Researcher: The surface our nanobody covers lies on the head-tail connector protein from Comamonadaceae, mostly along a helix and the loop after it.

The target sequence is MITSLDLARRYCRASTSDDVLLTLLVEAAEGLAEKFLNRKVFADQVALDAALADGTAGDSPMVANAQFRAAVLEMVSDRYDKRGDQPTPAAMTRAERILWTDRVGLGV

The starting nanobody is QVKLEESGGGSVQAGGSLRLSCAASGHIYGILLMGWFRQVPGKEREGVARIITSSGTTWYADSVRDRFTISQDNAKNTVYLQMNSLKLEDTAIYYCTLYERERGSPYGYRQVWGQGTQVTVSS

Predicted complex (target, then binder):
Amino acid sequence: MITSLDLARRYCRASTSDDVLLTLLVEAAEGLAEKFLNRKVFADQVALDAALADGTAGDSPMVANAQFRAAVLEMVSDRYDKRGDQPTPAAMTRAERILWTDRVGLGV
Amino acid sequence: QVKLEESGGGSVQAGGSLRLSCAASGHIYGILLMGWFRQVPGKEREGVARIITSSGTTWYADSVRDRFTISQDNAKNTVYLQMNSLKLEDTAIYYCTLYERERGSPYGYRQVWGQGTQVTVSS
Repeated sequence: MITSLDLARRYCRASTSDDVLLTLLVEAAEGLAEKFLNRKVFADQVALDAALADGTAGDSPMVANAQFRAAVLEMVSDRYDKRGDQPTPAAMTRAERILWTDRVGLGV
Repeated sequence: QVKLEESGGGSVQAGGSLRLSCAASGHIYGILLMGWFRQVPGKEREGVARIITSSGTTWYADSVRDRFTISQDNAKNTVYLQMNSLKLEDTAIYYCTLYERERGSPYGYRQVWGQGTQVTVSS
């Protein structure tokens, strides 16, 4: 997990009784963000260096920034508040706009 | 953009040695890692050796551990692969690679590949 559970709990104003749900929502949102970015994202430089050494960093690795975490939290809070199985279209659009400038591999 | 130029490939008998070189040139914004992959026709490209340029930390595939040594000359942005005790199974195209920082991004990197150099080991 790249986005901390504590940050997600605070952002959603949730209790620790929701930690299993929030973990699933964060992991799902991070997967959607990575798919949209078309790149592997690492929590910090230490995690990236380990993946580089292991050969698992992919073609265009990235260290997570505030924009990545903000986009994840947009999707997590939307699903948490609405109890949906996916983010609403509006939440997805906001997340994608946040991520847009870090996106790779779209015909360039 | 960074360009990679491999040299040192060729033909050698089993048990012999070769030394590959790879020099990075051009507009270099920061190199995080340099290394070598190899590919046998009909198989997927596999990692051989890598070095993190700042720390000197190395990694080797199990199939080449204790036979191959990766080293660097940071003043020349060059890495070397010393290949000893070569086996028939080491026959492949060897590709140099690096990860460089993306222009205008403190967070993103991209992998750059050389054109490859043939290593052929014969009995």

How do they meet?

Modeller: Numbering each chain sequentially, without an antibody scheme, CDR1 and CDR2 rest on the target helix around Leu48, Leu52 and Ala53. CDR3 follows the target loop from Ala57 to Asn65 and reaches Arg39. Every structure and outcome here is computed, and none is measured.

Researcher: Taking that design as the parent, what does p.Tyr99Arg in CDR3 do?

Modeller: It is predicted to diminish binding sharply. The binder's Tyr99 lies against target Leu52, Ala57 and Pro61 and hydrogen-bonds to the Gly58 backbone. The mutant has no reliable placement, perhaps because a flexible, charged chain suits this nonpolar patch poorly.

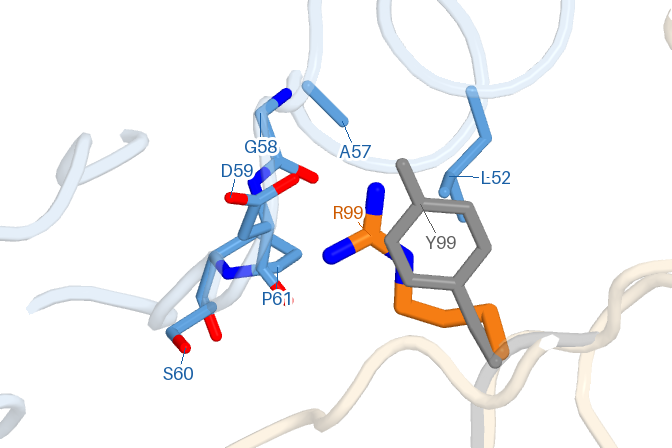
The change p.Tyr99Arg, overlaid on the parent's pose near target Leu52, Gly58 and Pro61, with the old side chain gray, the new one orange and target residues blue. In every panel, a dashed line is a polar contact in that particular model; the text counts only contacts that most of the models share.

Researcher: And p.Gln111Pro, further along CDR3?

Modeller: This too is predicted to diminish binding greatly. The binder's Gln111 touches target Asp59, and their backbones hydrogen-bond. Proline lacks an amide hydrogen and restricts the backbone, which may explain why the mutant's position is uncertain.

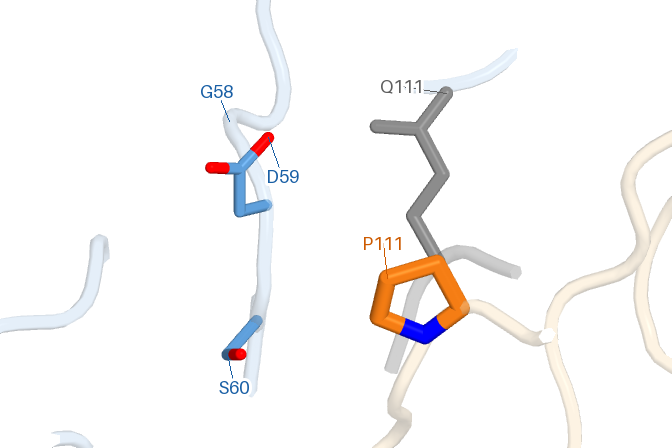
The change p.Gln111Pro beside target Gly58, Asp59 and Ser60.

Researcher: What about p.Leu32Phe, p.Arg50Lys, p.Tyr99Leu and p.Gln111Gly together?

Modeller: The set is predicted to diminish binding severely. In the parent, CDR1's Leu32 meets target Leu48 and Leu52, while CDR2's Arg50 hydrogen-bonds to the backbone of target Leu52 and Ala53. With both CDR3 positions also altered and no dependable complex, I cannot single out a cause.

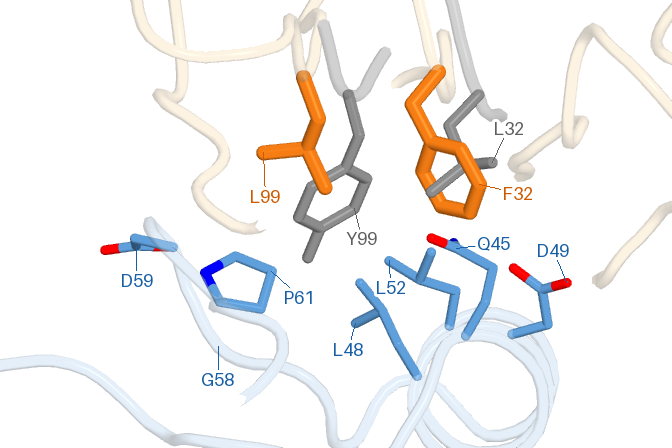
The changes p.Tyr99Leu and p.Leu32Phe near target Leu48, Leu52 and Pro61.

Researcher: Suppose we combine p.Leu32Val, p.Tyr99Ile, p.Glu102Ile and p.Tyr109Glu.

Modeller: That is predicted to diminish binding substantially, and the docking is unresolved. Isoleucine cannot keep the salt bridge from binder Glu102 to target Arg39. The binder's Tyr109 covers target Leu48 and Pro61 and hydrogen-bonds to Gln45, so glutamate brings charge to a largely nonpolar spot. Any of the changes could contribute.

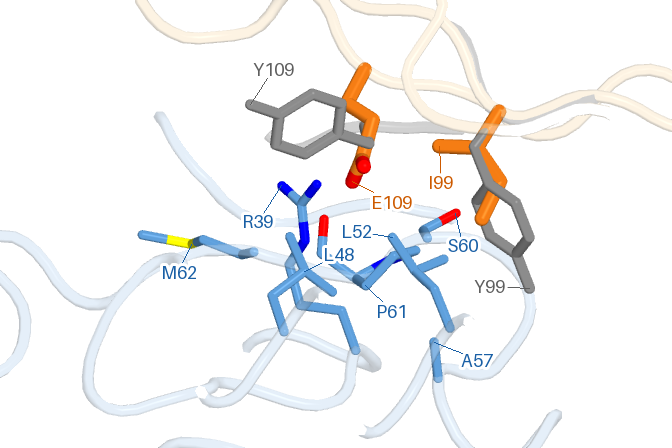
The changes p.Tyr109Glu and p.Tyr99Ile, overlaid on the parent's pose near target Leu48, Leu52 and Pro61.

Researcher: How does p.Leu32Phe fare with p.Tyr107Glu?

Modeller: The pair is predicted to diminish binding. In CDR3, Tyr107 leans on target Met62 and Asn65 and pairs its backbone with Val63. The mutant has no trustworthy pose, so crowding at binder position 32 and loss of the ring at 107 both remain possible causes.

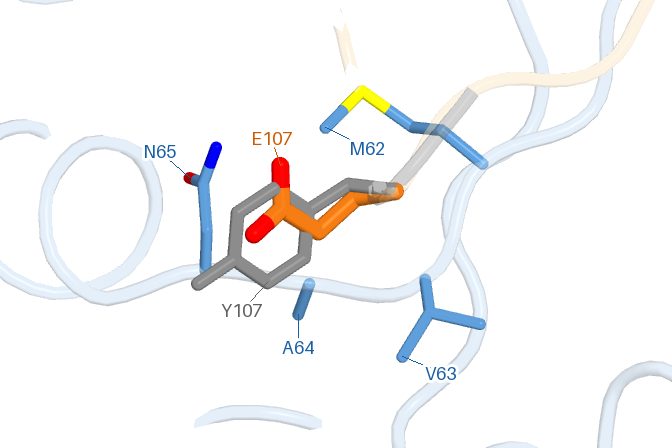
The change p.Tyr107Glu beside target Met62, Val63 and Asn65.

Researcher: What happens with p.Tyr99Trp and p.Glu102Tyr?

Modeller: They are predicted to diminish binding heavily, leaving the arrangement in doubt. Tryptophan is aromatic, but bulkier than tyrosine and without its hydroxyl. The charge facing target Arg39 goes too, so the effects cannot be separated.

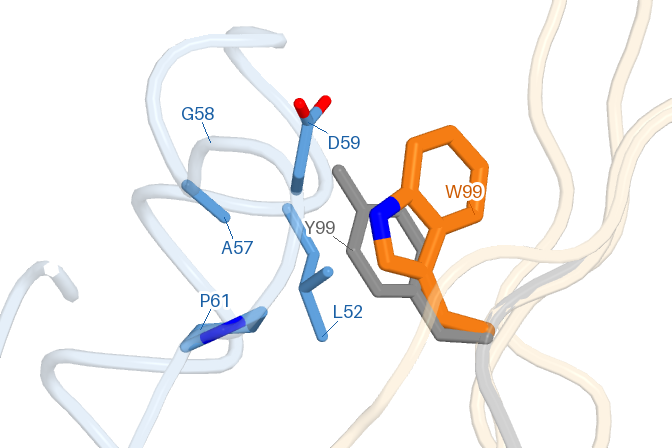
The change p.Tyr99Trp, overlaid on the parent's pose near target Leu52, Gly58 and Pro61.

Researcher: And p.Tyr99Pro with p.Tyr107Asn?

Modeller: This mutant is predicted to diminish binding markedly and finds no convincing fit. It gives up aromatic rings along the target loop, and proline may also distort CDR3.

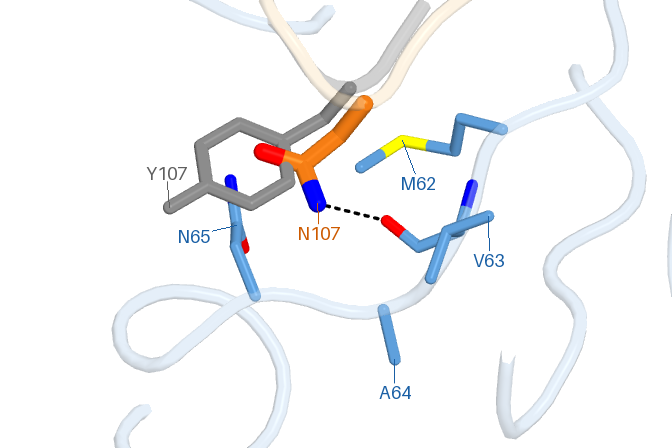
The change p.Tyr107Asn beside target Met62, Val63 and Asn65.

Researcher: What does p.Trp59Val do in CDR2?

Modeller: It is predicted to boost binding greatly, and this mutant becomes the parent. Both tryptophan and valine touch target Ala53, so the contacts do not explain the gain. A compact side chain may simply sit more easily against the helix.

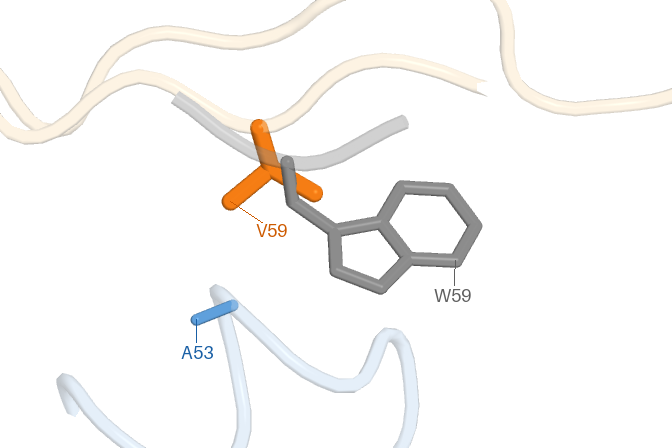
The change p.Trp59Val beside target Ala53.

Researcher: On that parent, what of p.Gly108Leu with p.Tyr109Ile in CDR3?

Modeller: Together they are predicted to boost binding, and both are carried forward. The binder's Gly108 only grazes the target, whereas leucine nestles against Arg39, Met62 and Asp102. Binder Ile109 keeps the contacts with target Leu48 and Pro61 and adds a backbone hydrogen bond to Arg39.

Elsewhere, binder Arg101 gains a hydrogen bond to target Gln45, binder Ile52 shifts from target Asp49 to Leu52, and binder Leu32 loses target Leu48. Filling the space beside Met62 plausibly helps, though neither change is seen alone.

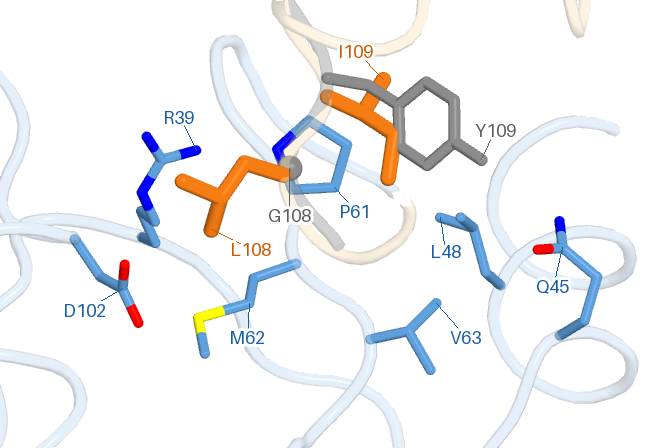
The changes p.Tyr109Ile and p.Gly108Leu near target Arg39, Pro61 and Met62.

Researcher: What about p.Leu33Gly in CDR1?

Modeller: It is predicted to leave binding essentially unchanged, and the parent stays. The binder's Leu33 touches target Leu52, while glycine makes no lasting contact, suggesting that this side chain contributes little.

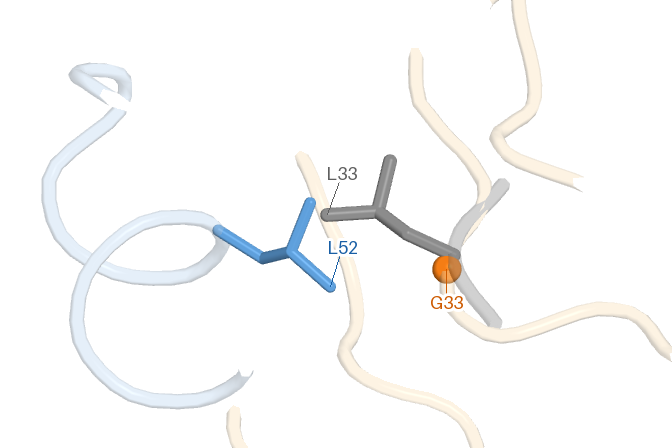
The change p.Leu33Gly beside target Leu52.

Researcher: And its neighbour, p.Leu32Ile?

Modeller: That is predicted to diminish binding, so it is not kept. Either side chain reaches target Leu52, but the binder's Ile52 loses its contact with that residue. Branching nearer the backbone may disturb the shared packing.

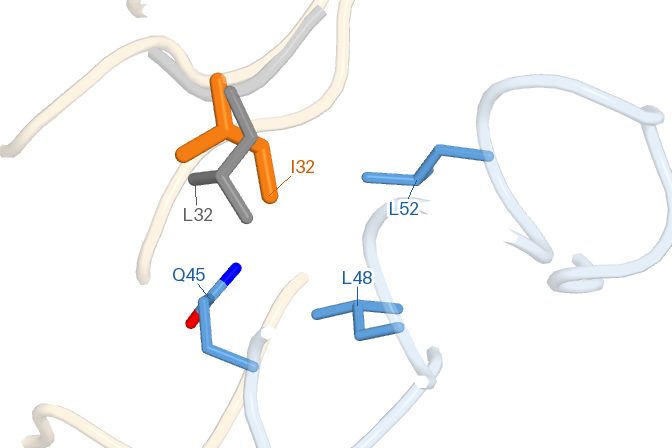
The change p.Leu32Ile near target Gln45, Leu48 and Leu52.

Researcher: What if p.Leu32Ile comes with p.Leu33Met, p.Ile52Leu and p.Ile109Tyr?

Modeller: The combination is predicted to boost binding and becomes the parent. Binder Ile32 and Met33 both meet target Leu52. In CDR2, the binder's new Leu52 touches it too and extends to target Asp49, while binder Arg50 now lies against Ala53. The restored Tyr109 hydrogen-bonds to target Gln45 as binder Arg101 lets go of it.

Since p.Leu32Ile alone is unfavorable, its companions apparently offset or accommodate it, though none can take individual credit.

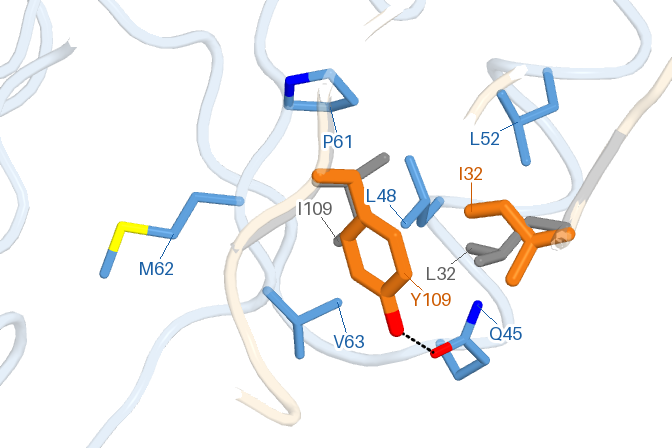
The changes p.Ile109Tyr and p.Leu32Ile near target Gln45, Leu48, Leu52 and Pro61.

Researcher: How about p.Val59Tyr, p.Tyr99Arg, p.Leu108Ser and p.Tyr109Lys?

Modeller: These are predicted to diminish binding drastically, with no credible pose. A large ring returns opposite target Ala53, serine offers less to pack against Met62, and positive charges replace the rings around Pro61. The earlier result for p.Tyr99Arg alone suggests that it could suffice.

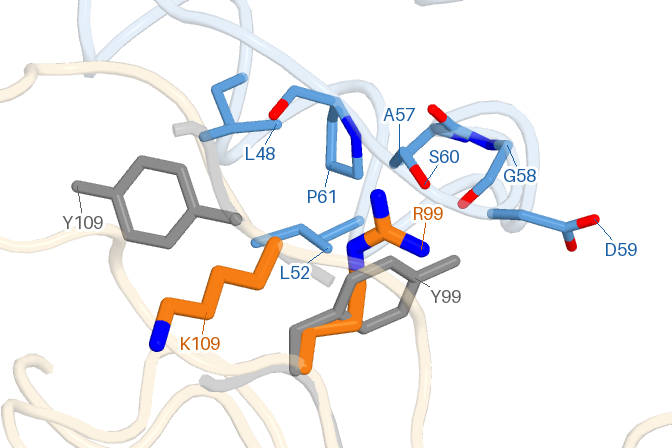
The changes p.Tyr109Lys and p.Tyr99Arg, overlaid on the parent's pose near target Leu48, Leu52 and Pro61.

Researcher: What does p.Tyr107Asp do by itself?

Modeller: Binding is predicted to stay about level, so the parent is retained. Aspartate loses the ring's packing against target Val63 but keeps the backbone hydrogen bond to it and still touches Asn65. The main chain seems to matter more here. The earlier glutamate and asparagine mutants may therefore have suffered from their accompanying changes, although their parent differs.

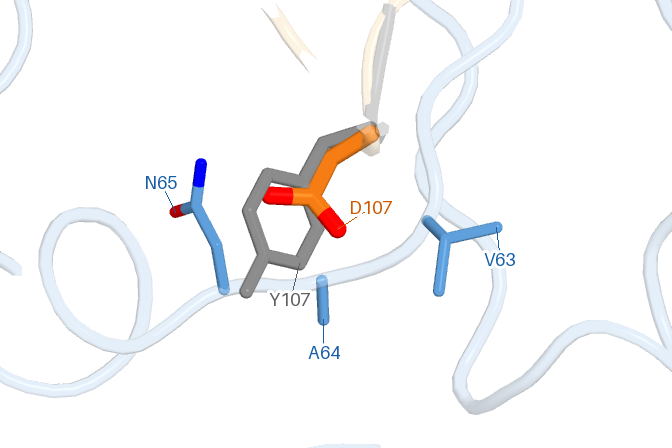
The change p.Tyr107Asp beside target Val63, Ala64 and Asn65.

Researcher: And p.Ile32Thr, p.Leu52Arg, p.Tyr99Ala and p.Leu108Val as a group?

Modeller: The group is predicted to diminish binding steeply, and the mutant cannot be placed with confidence. Three of the binder side chains around target Leu52 become polar, charged or tiny, and valine has less reach toward Met62. Lost nonpolar packing is a likely reason, but I cannot apportion it.

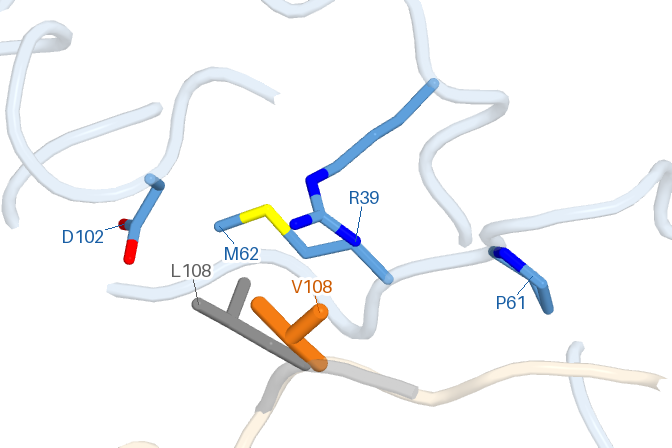
The change p.Leu108Val near target Arg39, Met62 and Asp102.

Researcher: What about p.Leu52Tyr alone in the binder's CDR2?

Modeller: It is predicted to diminish binding strongly. Leucine rests on target Asp49 and Leu52. Tyrosine instead packs against target Leu52 and Ala53 and hydrogen-bonds to the backbone of Asp49 and Ala53. Those added bonds do not account for the loss, although the larger ring might fit awkwardly against the helix.

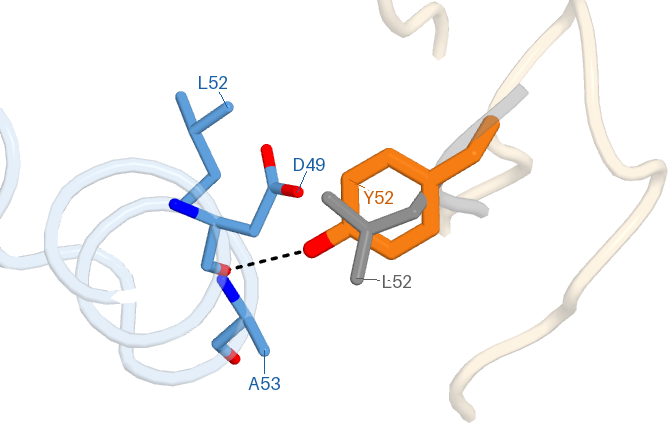
The change p.Leu52Tyr beside target Asp49, Leu52 and Ala53.

Researcher: Which design comes out best overall?

Modeller: The current parent, which differs from the start by p.Leu32Ile, p.Leu33Met, p.Ile52Leu, p.Trp59Val and p.Gly108Leu. Its interface is confidently modelled, and these changes together are predicted to boost binding greatly.

Its sequence is QVKLEESGGGSVQAGGSLRLSCAASGHIYGIIMMGWFRQVPGKEREGVARILTSSGTTVYADSVRDRFTISQDNAKNTVYLQMNSLKLEDTAIYYCTLYERERGSPYLYRQVWGQGTQVTVSS

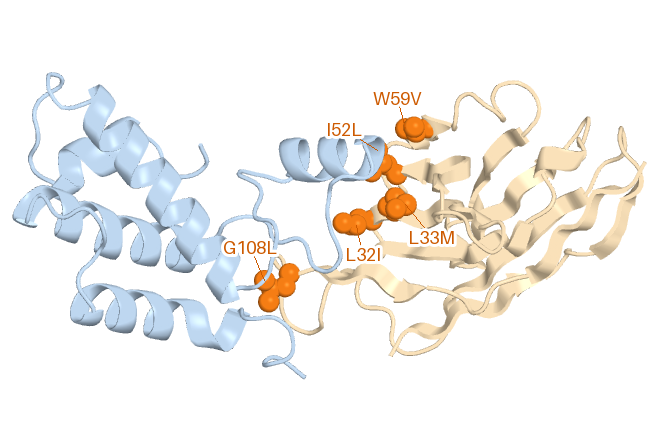
The whole final complex, with the target pale blue, the binder pale orange and side chains that differ from the start as orange spheres.

Researcher: So what does this target want from a binder?

Modeller: Along the helix, the predictions favor moderately sized nonpolar side chains: binder Ile32 and Leu52 around target Leu52, and Val59 against Ala53, with Arg50 bonding to the helix backbone. Along the loop, they favor keeping binder Tyr99 between target Leu52 and Pro61, leucine at 108 beside Met62, and tyrosine or isoleucine at 109 over Leu48 and Pro61. The best design also retains Glu102 opposite target Arg39, though that is never varied alone.

Backbone hydrogen bonds from binder positions 107, 109 and 111 appear worth preserving, while the side chains at 33 and 107 look tolerant. The predictions argue against arginine at binder position 99, proline at 111, and bulky rings at 52 or 59, even when a ring adds hydrogen bonds.